The target is a fibroblast growth factor from Malacalcyonacea.

Target sequence: MAYSITYYYDPDDFEIKIEEVDTLSEKAEIQKNIRFSTISAQLLPDPDWCKSFMGKRSSRRRRLVCRNGYYLAVHPNGTVKGTRCKSDPYTTLEIISVGAGLVKMLGVEAELFVTIDDSGVVRATDVDSEECVFEEAVIENFFSIYRSCRYSSERWLVSLDTKGNALTSWLGNSPCLESRSHFLAQIVSSA

Starting minibinder: MKITLETLKNMTFEEMMKAFTEVKDKEGAREFIKKHGKEIGEIVHENSTPAEDLLMLKVVTKLL

In silico complex, binder last:
């Protein structure tokens, strides 16, 4: 039996929210509850153990590959695109934790942050602002989605279409279009 | 397979999730997790994103 566990940070109350989803469950359940899960008090050991497990926060270098095979790339001109070229240096992102479940994604080569602006356009910027903060959530089959934190009411997700264009999707979109927002974070190997 | 620090170092995040969720010796796993929380967390950080860290925290704490 396979199942998915989804975890979300609720910014309103600083609780760790966990959503458990059957892998055979439709995305509708995930879409409606993506921000929230509950941890049982019985499952939370003493705070010192949890602090030790979580350790220091650090950034990590990853490539984000969409379910459709495109790697998310950040270019120096502020363009975010998909490429199938894994070795393209613009695909190396630094994923920076800025809170529980909250990240910024820095294109290492371009030195620009991924953002979704107030018009719903996916692009990259050198302005380190709230528009650069994404809620990162793990969904079915260990894909992750990246939801705009600043524009959370819009439910916007970073996505790559079948032609490699970066655009927004949203929670509750059709299954085909929503899968374009599903990414795997691959370790950037030095060897 | 027994869950040890050495076996965890050779696992992907998905493999670690399966190992902890499907462990048969829950008492042995609990003692391992209590004793090695920091080391397990370090291994998880090397192979995970921030959201995956938190998900693993939930899974591991269910065994405690």
């Amino acid at each position: 039996m396979a199942y998915s566990i989804t975890y979300y940070y609720d910014p309103d109350d600083f609780e760790i929210k966990i959503e458990e989803v059957d892998t055979l469950s439709e995305k509708a359940e995930i879409q409606k509850n993506i921000r929230f899960s509950t941890i049982s008090a019985q499952l939370l050991p003493d705070p010192d153990w949890c602090k030790s497990f979580m350790g220091k926060r650090s950034s990590r270098r990853r490539r984000l590959v969409c379910r459709n095979g495109y790697y998310l790339a950040v270019h120096p001109n502020g363009t975010v695109k998909g490429t199938r070229c894994k070795s393209d240096p613009y695909t190396t992102l630094e994923i920076i934790s800025v809170g529980a479940g909250l990240v910024k994604m820095l294109g290492v080569e371009a030195e620009l942050f991924v953002t979704i602006d107030d018009s719903g356009v996916v692009r990259a910027t050198d302005v380190d602002s709230e528009e650069c903060v994404f809620e990162e959530a793990v969904i079915e089959n260990f894909f992750s989605i990246y939801r705009s934190c600043r524009y959370s009411s819009e439910r916007w997700l970073v996505s790559l279409d079948t032609k490699g264009n970066a655009l927004t999707s949203w929670l509750g979109n059709s299954p085909c279009l929503e899968s374009r927002s599903h990414f795997l974070a691959q370790i950037v190997s030095s060897a | 397979m027994k869950i040890t620090l050495e076996t965890l170092k050779n696992m992907t995040f998905e493999e670690m999730m399966k190992a902890f969720t499907e462990v048969k010796d829950k008492e042995g796993a609990r003692e391992f997790i209590k004793k090695h929380g920091k080391e397990i967390g370090e291994i998880v950080h090397e192979n995970s994103t921030p959201a995956e860290d938190l998900l693993m925290l939930k899974v591991v704490t269910k065994l405690l």

Every structure and every effect on binding described here is a computer prediction, not a measurement.

## Variant 1

If the binder carried Phe13 to Tyr, Glu14 to Asp and Leu57 to Met, would it bind more strongly? No, it is predicted to weaken greatly. In the starting design, binder Phe13 and Glu14 rest against target Phe142, while Leu57 nestles among target Trp49, Phe53 and Met54. The variant has no reliable placement, so we cannot tell which mutation matters. The starting design remains the template, the best so far and the base for further mutations.

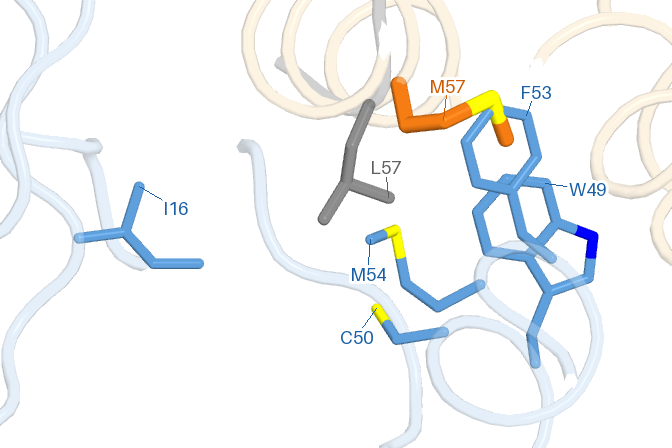
Binder Leu57 to Met, overlaid on the earlier pose near target Trp49, Phe53 and Met54, with the old side chain gray, the new one orange and target residues blue. Each close-up shows one of several predicted models, with close polar atoms joined by dashes; the description keeps to bonds found in a majority of the models.

## Variant 2

Would Met17 to Phe, Ile33 to Leu and His45 to Phe disrupt binding? No, they greatly enhance predicted binding. Binder position 17 still touches target Phe142, and position 33 keeps its contact and backbone hydrogen bond with target Trp49. Where His45 only grazed the target, Phe45 lies against target Arg57 and Arg60 and makes backbone hydrogen bonds to Arg60 and Arg62. Binder Leu57 gains target Cys50 and Val60 gains target Phe53, though Thr61 loses target Trp49.

Aromatic rings pair well with arginine, which may help, but no mutation is tested alone. All three enter the template.

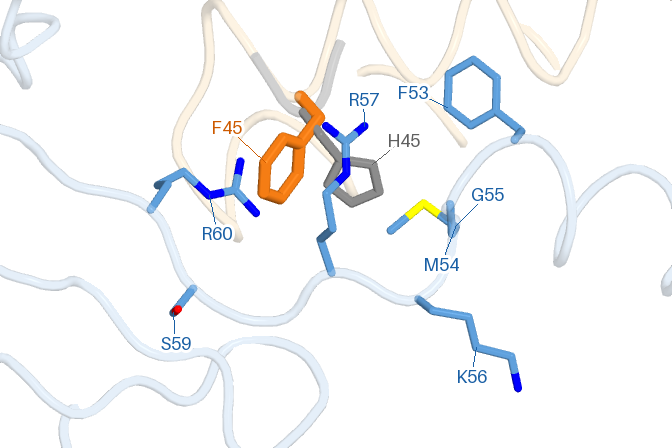
Binder His45 to Phe beside target Arg57 and Arg60.

## Variant 3

Can we order Glu14 to Arg, Lys38 to Tyr and Phe45 to Val without worrying about losing binding? No, predicted binding drops sharply, and no dependable complex emerges. Valine removes the ring that lay against target Arg57 and Arg60, while Arg14 reverses a charge beside target Phe142. Either could matter; binder Lys38 only brushed target Ser52.

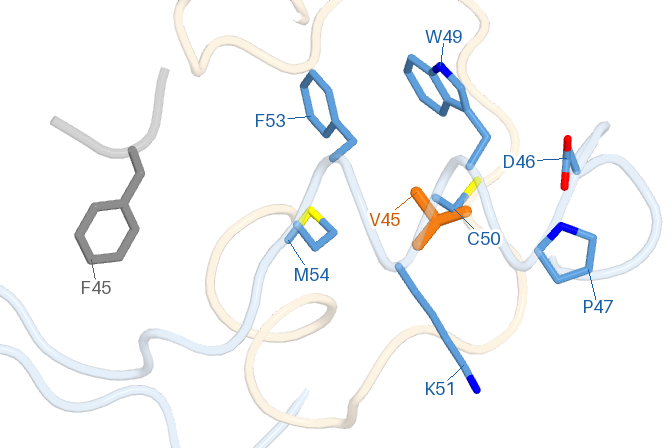
Binder Phe45 to Val, overlaid on the earlier pose, with target Trp49, Phe53 and Met54.

## Variant 4

How would you characterise Phe13 to Tyr, Leu33 to Ser and Glu46 to Ile? Predicted binding is severely impaired. The binder shifts, and its positions 13, 14 and 17 all leave target Phe142. Little Ser33 keeps the backbone hydrogen bond to target Trp49 but no longer leans on it. Uncharged Ile46 gives up a salt bridge to target Arg57 and a backbone bond to Arg62, meeting Arg60 instead. New contacts, including binder Phe45 with target Ser59 and Ser97, apparently cannot compensate.

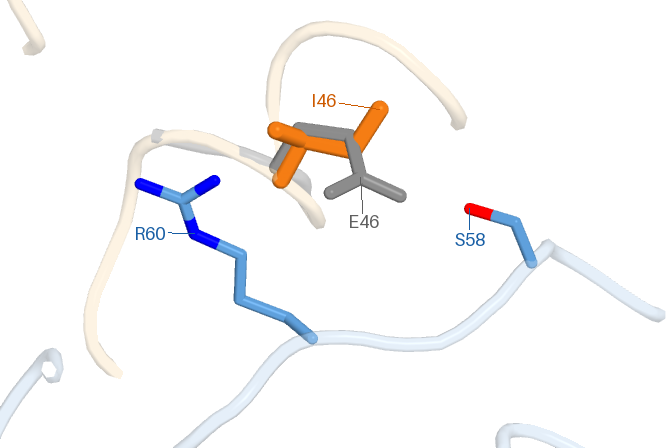
Binder Glu46 to Ile near target Ser58 and Arg60, with the old binder overlaid on the new pose.

## Variant 5

Would Lys38 to Tyr, Phe45 to Asp and Leu64 to Val be a step backward? Yes, modelled binding worsens greatly. The binder adopts a different pose, in which Asp45 forms a salt bridge with target Arg62 in place of the ring's contacts with Arg57 and Arg60. The shorter Val64 loses target Trp49, and Tyr38 finds no lasting partner. An attractive charge pair does not guarantee a better interface.

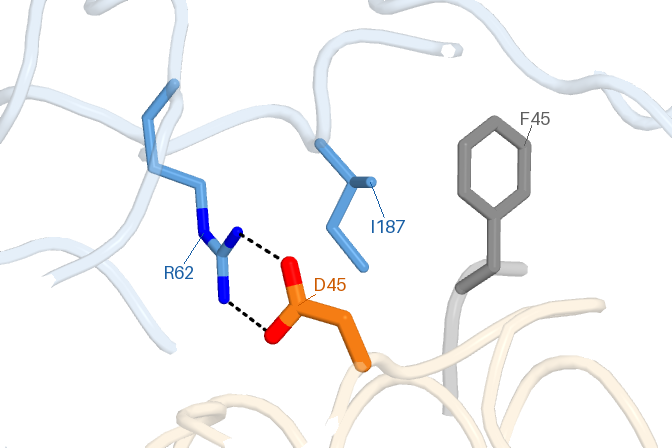
Binder Phe45 to Asp near target Arg62 and Ile187, with the old binder overlaid on the new pose.

## Variant 6

With Gly37 to Pro, Leu54 to Met and Thr61 to Leu, would the binder hold on more tightly? No, it is predicted to weaken instead. Pro37 presses against target Trp49, Ser52 and Phe53, where glycine made little contact. Met54 keeps target Ala100 and adds Tyr8, while Leu61 keeps target Pro45. However, binder Phe45 loses its backbone bond to target Arg60, and Leu57 loses target Cys50. Proline cannot donate a backbone hydrogen bond, so it may strain the binder's third helix.

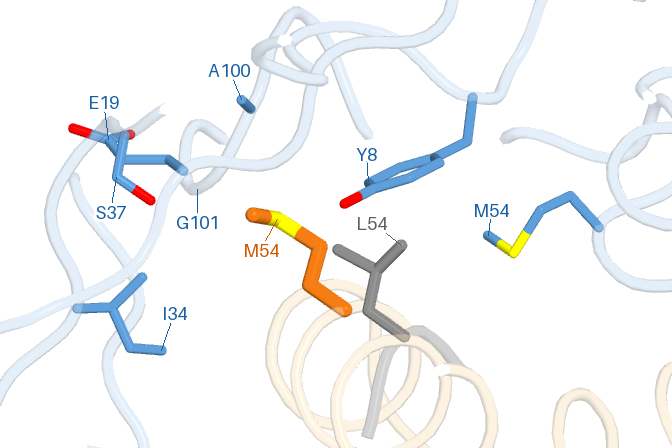
Binder Leu54 to Met near target Tyr8 and Ala100.

## Variant 7

Would Glu14 to Val, Ala51 to Lys and Leu54 to Gln disrupt binding? Yes, predicted binding is badly disrupted, with no trustworthy pose. In the template, binder Glu14 touches target Phe142, Leu54 touches target Ala100, and Ala51 sits against target Glu136, hydrogen bonding through the backbone. Lysine might seem a natural partner for that glutamate, but it may be too long here, and glutamine makes a greasy contact polar.

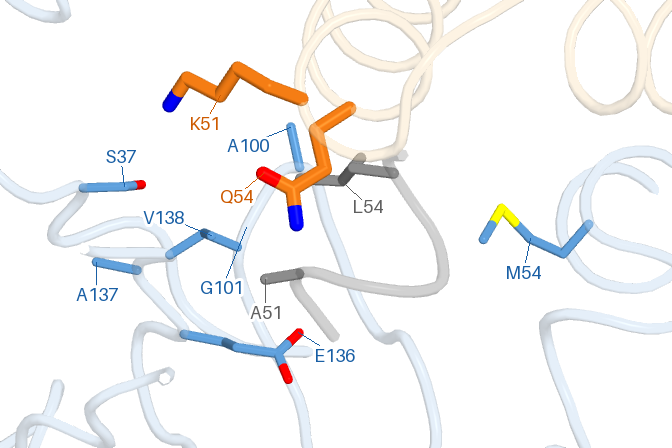
Binder Leu54 to Gln and Ala51 to Lys near target Ala100 and Glu136.

## Variant 8

Is it safe to order Leu33 to Val, Glu42 to Arg and Leu57 to His? No, computed binding falls steeply, and the binder's placement is uncertain. Binder Glu42 had no stable contact to lose. Valine shortens the side chain facing target Trp49, and histidine brings polar nitrogens to target Cys50, Phe53 and Met54. Both plausibly spoil a hydrophobic fit.

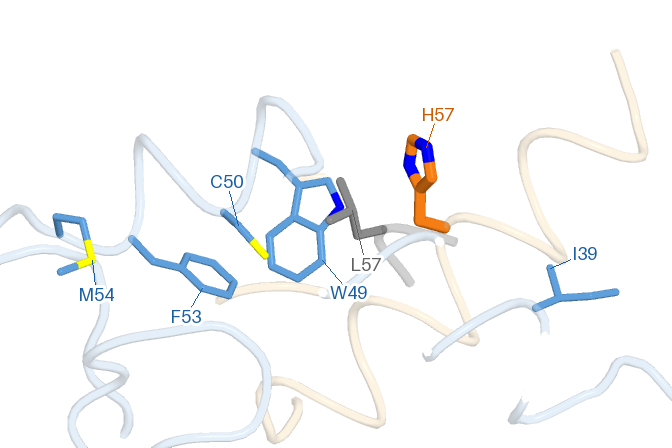
Binder Leu57 to His near target Cys50, Phe53 and Met54.

## Variant 9

How should we describe the outcome of Glu14 to Asp, Lys34 to Gly and Ala51 to Val? Predicted binding is heavily impaired, without a credible complex to inspect. Aspartate shortens the binder's reach toward target Phe142, and branched valine may crowd target Glu136. Binder Lys34 only skimmed target Trp49, but glycine tends to loosen a helix.

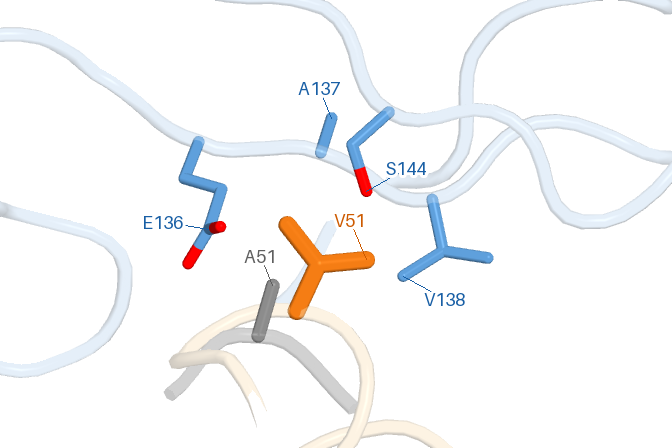
Binder Ala51 to Val, overlaid on the earlier pose near target Glu136 and Val138.

## Variant 10

Would Phe13 to Tyr, Phe17 to Leu and Ala51 to Lys set this binder back? Yes, predicted binding worsens greatly, and the pose is unresolved. Both binder rings touching target Phe142 change, one gaining a hydroxyl and the other becoming aliphatic, while lysine again replaces the alanine beside target Glu136. Tyr13 and Lys51 each recur in weaker variants, but always in company, so neither is proven responsible.

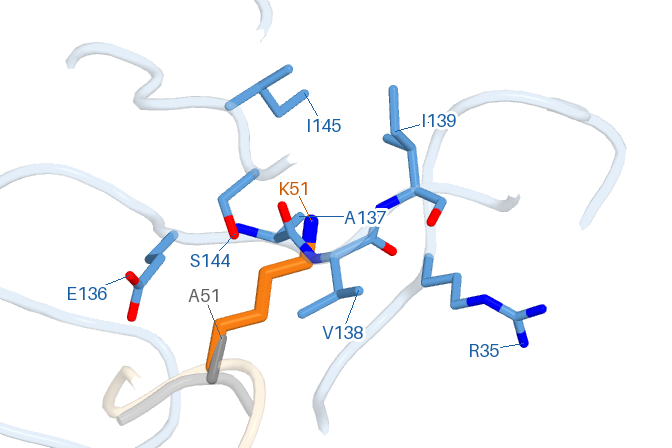
Binder Ala51 to Lys, overlaid on the earlier pose near target Glu136 and Val138.

## Variant 11

If the binder carried Glu14 to Ala, Asp53 to Glu and Thr61 to Ala, would binding strengthen? No, it is expected to weaken. Ala14 still touches target Phe142, and Ala61 still touches target Pro45. Glu53 keeps the salt bridge to target Arg60 and adds Met54. Binder Val44 and Glu52 gain target Phe53 and Val138 respectively, while Leu57 loses target Cys50. The contacts do not clearly explain the decline, though the smaller alanines may bury less surface.

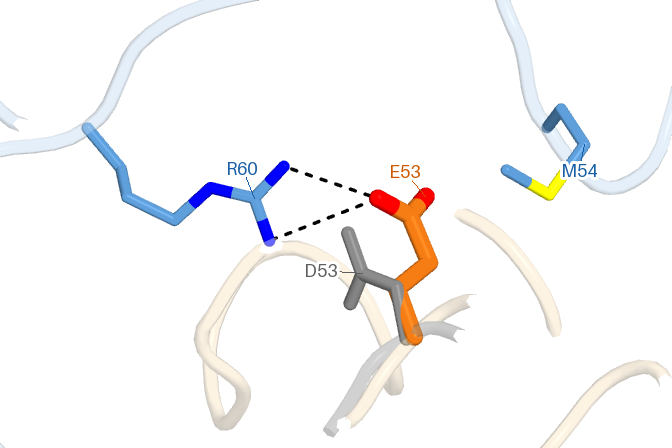
Binder Asp53 to Glu beside target Met54 and Arg60.

## Variant 12

Would Lys34 to Leu, Gly37 to Ala and Thr61 to Asn disturb binding? Yes, predicted binding is weaker. Leu34 only grazes target Trp49, as lysine did, while Ala37 now rests on it and binder Val44 gains target Phe53. Asn61 keeps target Pro45. Its polar amide may suit this nonpolar spot poorly, but no lost contact accounts for the result.

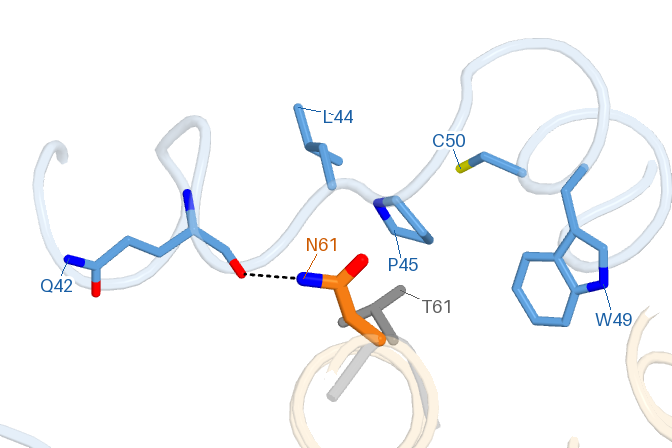
Binder Thr61 to Asn near target Pro45, Trp49 and Cys50.

## Variant 13

Can we order Leu33 to Met, Leu55 to Phe and Leu57 to Gln without concern? No, predicted binding drops a long way, leaving no convincing pose. Methionine puts a more flexible chain by target Trp49, phenylalanine adds bulk by target Val138, and glutamine brings polarity to target Cys50, Phe53 and Met54. Since hydrophobic methionine at binder position 57 also accompanied a large loss, shape may matter there as well as polarity.

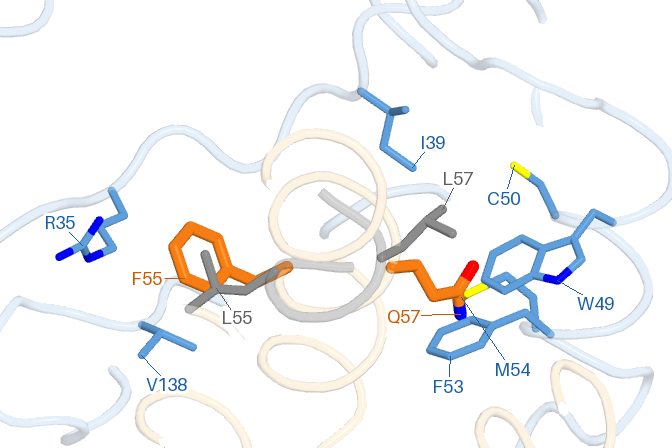
Binder Leu57 to Gln and Leu55 to Phe, overlaid on the earlier pose near target Cys50, Phe53, Met54 and Val138.

## Variant 14

How would you characterise Glu52 to Gln, Val60 to Ala and Thr61 to Leu? Predicted binding is improved. Where threonine touched only target Pro45, Leu61 also reaches Trp49 and Cys50. Ala60 keeps target Trp49 but releases Phe53, and Gln52, like the glutamate, only brushes target Val138 and Phe142.

Leu61 also appeared in the weaker variant 6, without this extra reach, so context matters. Perhaps shrinking position 60 lets the leucine settle closer. All three mutations join the template.

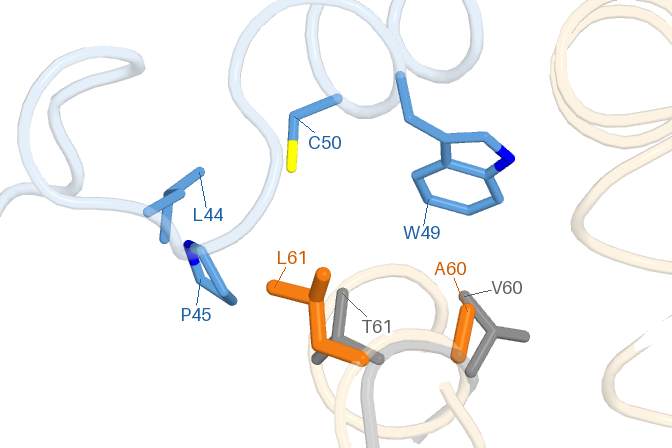
Binder Thr61 to Leu and Val60 to Ala near target Pro45, Trp49 and Cys50, with the old binder overlaid on the new pose.

## Variant 15

Would Ala51 to Met, Leu54 to Met and Leu55 to Lys be a step backward? Yes, a large one in predicted binding. Met51 keeps target Glu136 and adds Ser37, Gly101 and Val138. Met54 trades target Ala100 for Thr38 and Ile39. Lys55 lies against target Val138 and Phe142, where leucine made only light contact, and binder Gln52 gains a hydrogen bond to the Phe142 backbone. These gains do not explain the drop, though placing a charge against hydrophobic residues may be costly.

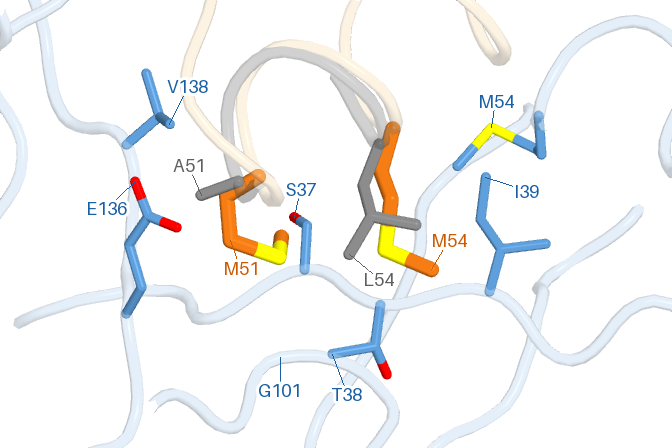
Binder Ala51 to Met and Leu54 to Met near target Ser37, Thr38, Ile39 and Glu136.

## Variant 16

Given Leu54 to Asn, Val59 to Phe and Lys62 to Tyr, would the binder grip more firmly? No, it is predicted to weaken greatly. Binder positions 59 and 62, previously unengaged, now both touch target Ile5, and Tyr62 hydrogen bonds to target Glu20. Despite these and other gains, Asn54 loses target Ala100 and binder Leu57 loses target Cys50. New contacts at the edge seem a poor exchange for central ones.

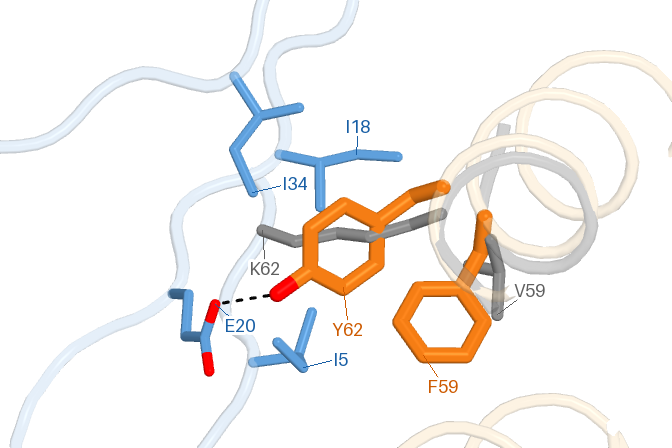
Binder Lys62 to Tyr and Val59 to Phe near target Ile5 and Glu20, with the old binder overlaid on the new pose.

## Variant 17

Would Val44 to Tyr, Ala51 to Gly and Met56 to Trp disrupt binding? Yes, modelled binding is severely disrupted. Gly51 keeps the backbone bond to target Glu136 but lacks alanine's methyl contact. Trp56 still touches target Phe53, while Tyr44 loses valine's faint contact there. The binder shifts, perhaps to accommodate the larger rings: its Glu46 loses target Arg57 and Arg62, and its Ala60 loses target Trp49.

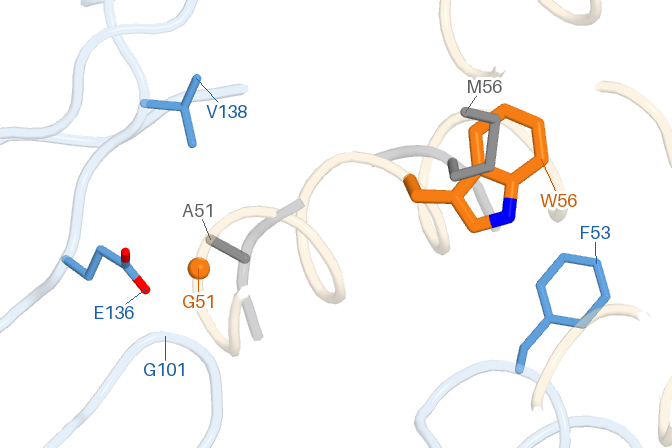
Binder Ala51 to Gly and Met56 to Trp near target Glu136 and Phe53.

## What this target wants

The best design is variant 14, predicted to bind far better than the start, with a confidently modelled interface. It carries Met17 to Phe, Ile33 to Leu, His45 to Phe, Glu52 to Gln, Val60 to Ala and Thr61 to Leu.

Final sequence: MKITLETLKNMTFEEMFKAFTEVKDKEGAREFLKKHGKEIGEIVFENSTPAQDLLMLKVALKLL

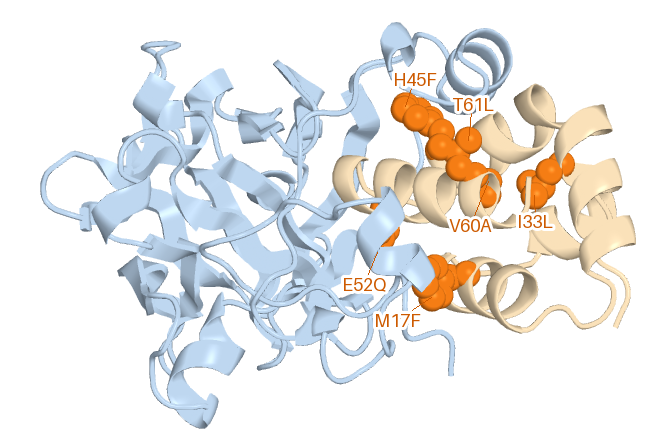
The final complex, with the target pale blue, the binder pale orange and side chains that differ from the start as orange spheres.

The predictions favor hydrophobic cover over target Pro45, Trp49, Cys50, Phe53 and Met54. The binder supplies leucines at 33, 57, 61 and 64, along with Ile40, Met56 and a small Ala60. A second patch, target Phe142, is met by binder Phe13, Glu14 and Phe17.

At the target's arginines, the predictions favor an aromatic binder residue at 45, with acidic Glu46 and Asp53 forming salt bridges to target Arg57 and Arg60 respectively. Binder positions 45, 46, 48 and 49 add backbone hydrogen bonds to target Arg60 or Arg62. Binder Pro50 fits against target Arg60, Ile95, Ser97 and Val103, and compact Ala51 and hydrophobic Leu54 meet target Glu136 and Ala100.

Because the mutations come in groups, the cautions are tentative. The predictions favor avoiding anything larger or smaller than alanine at binder position 51, replacement of Leu54 or Leu57, loss of the rings or added polarity at 13, 17 and 45, and proline or new glycines within helices. They also argue against chasing extra contacts at the expense of the central fit.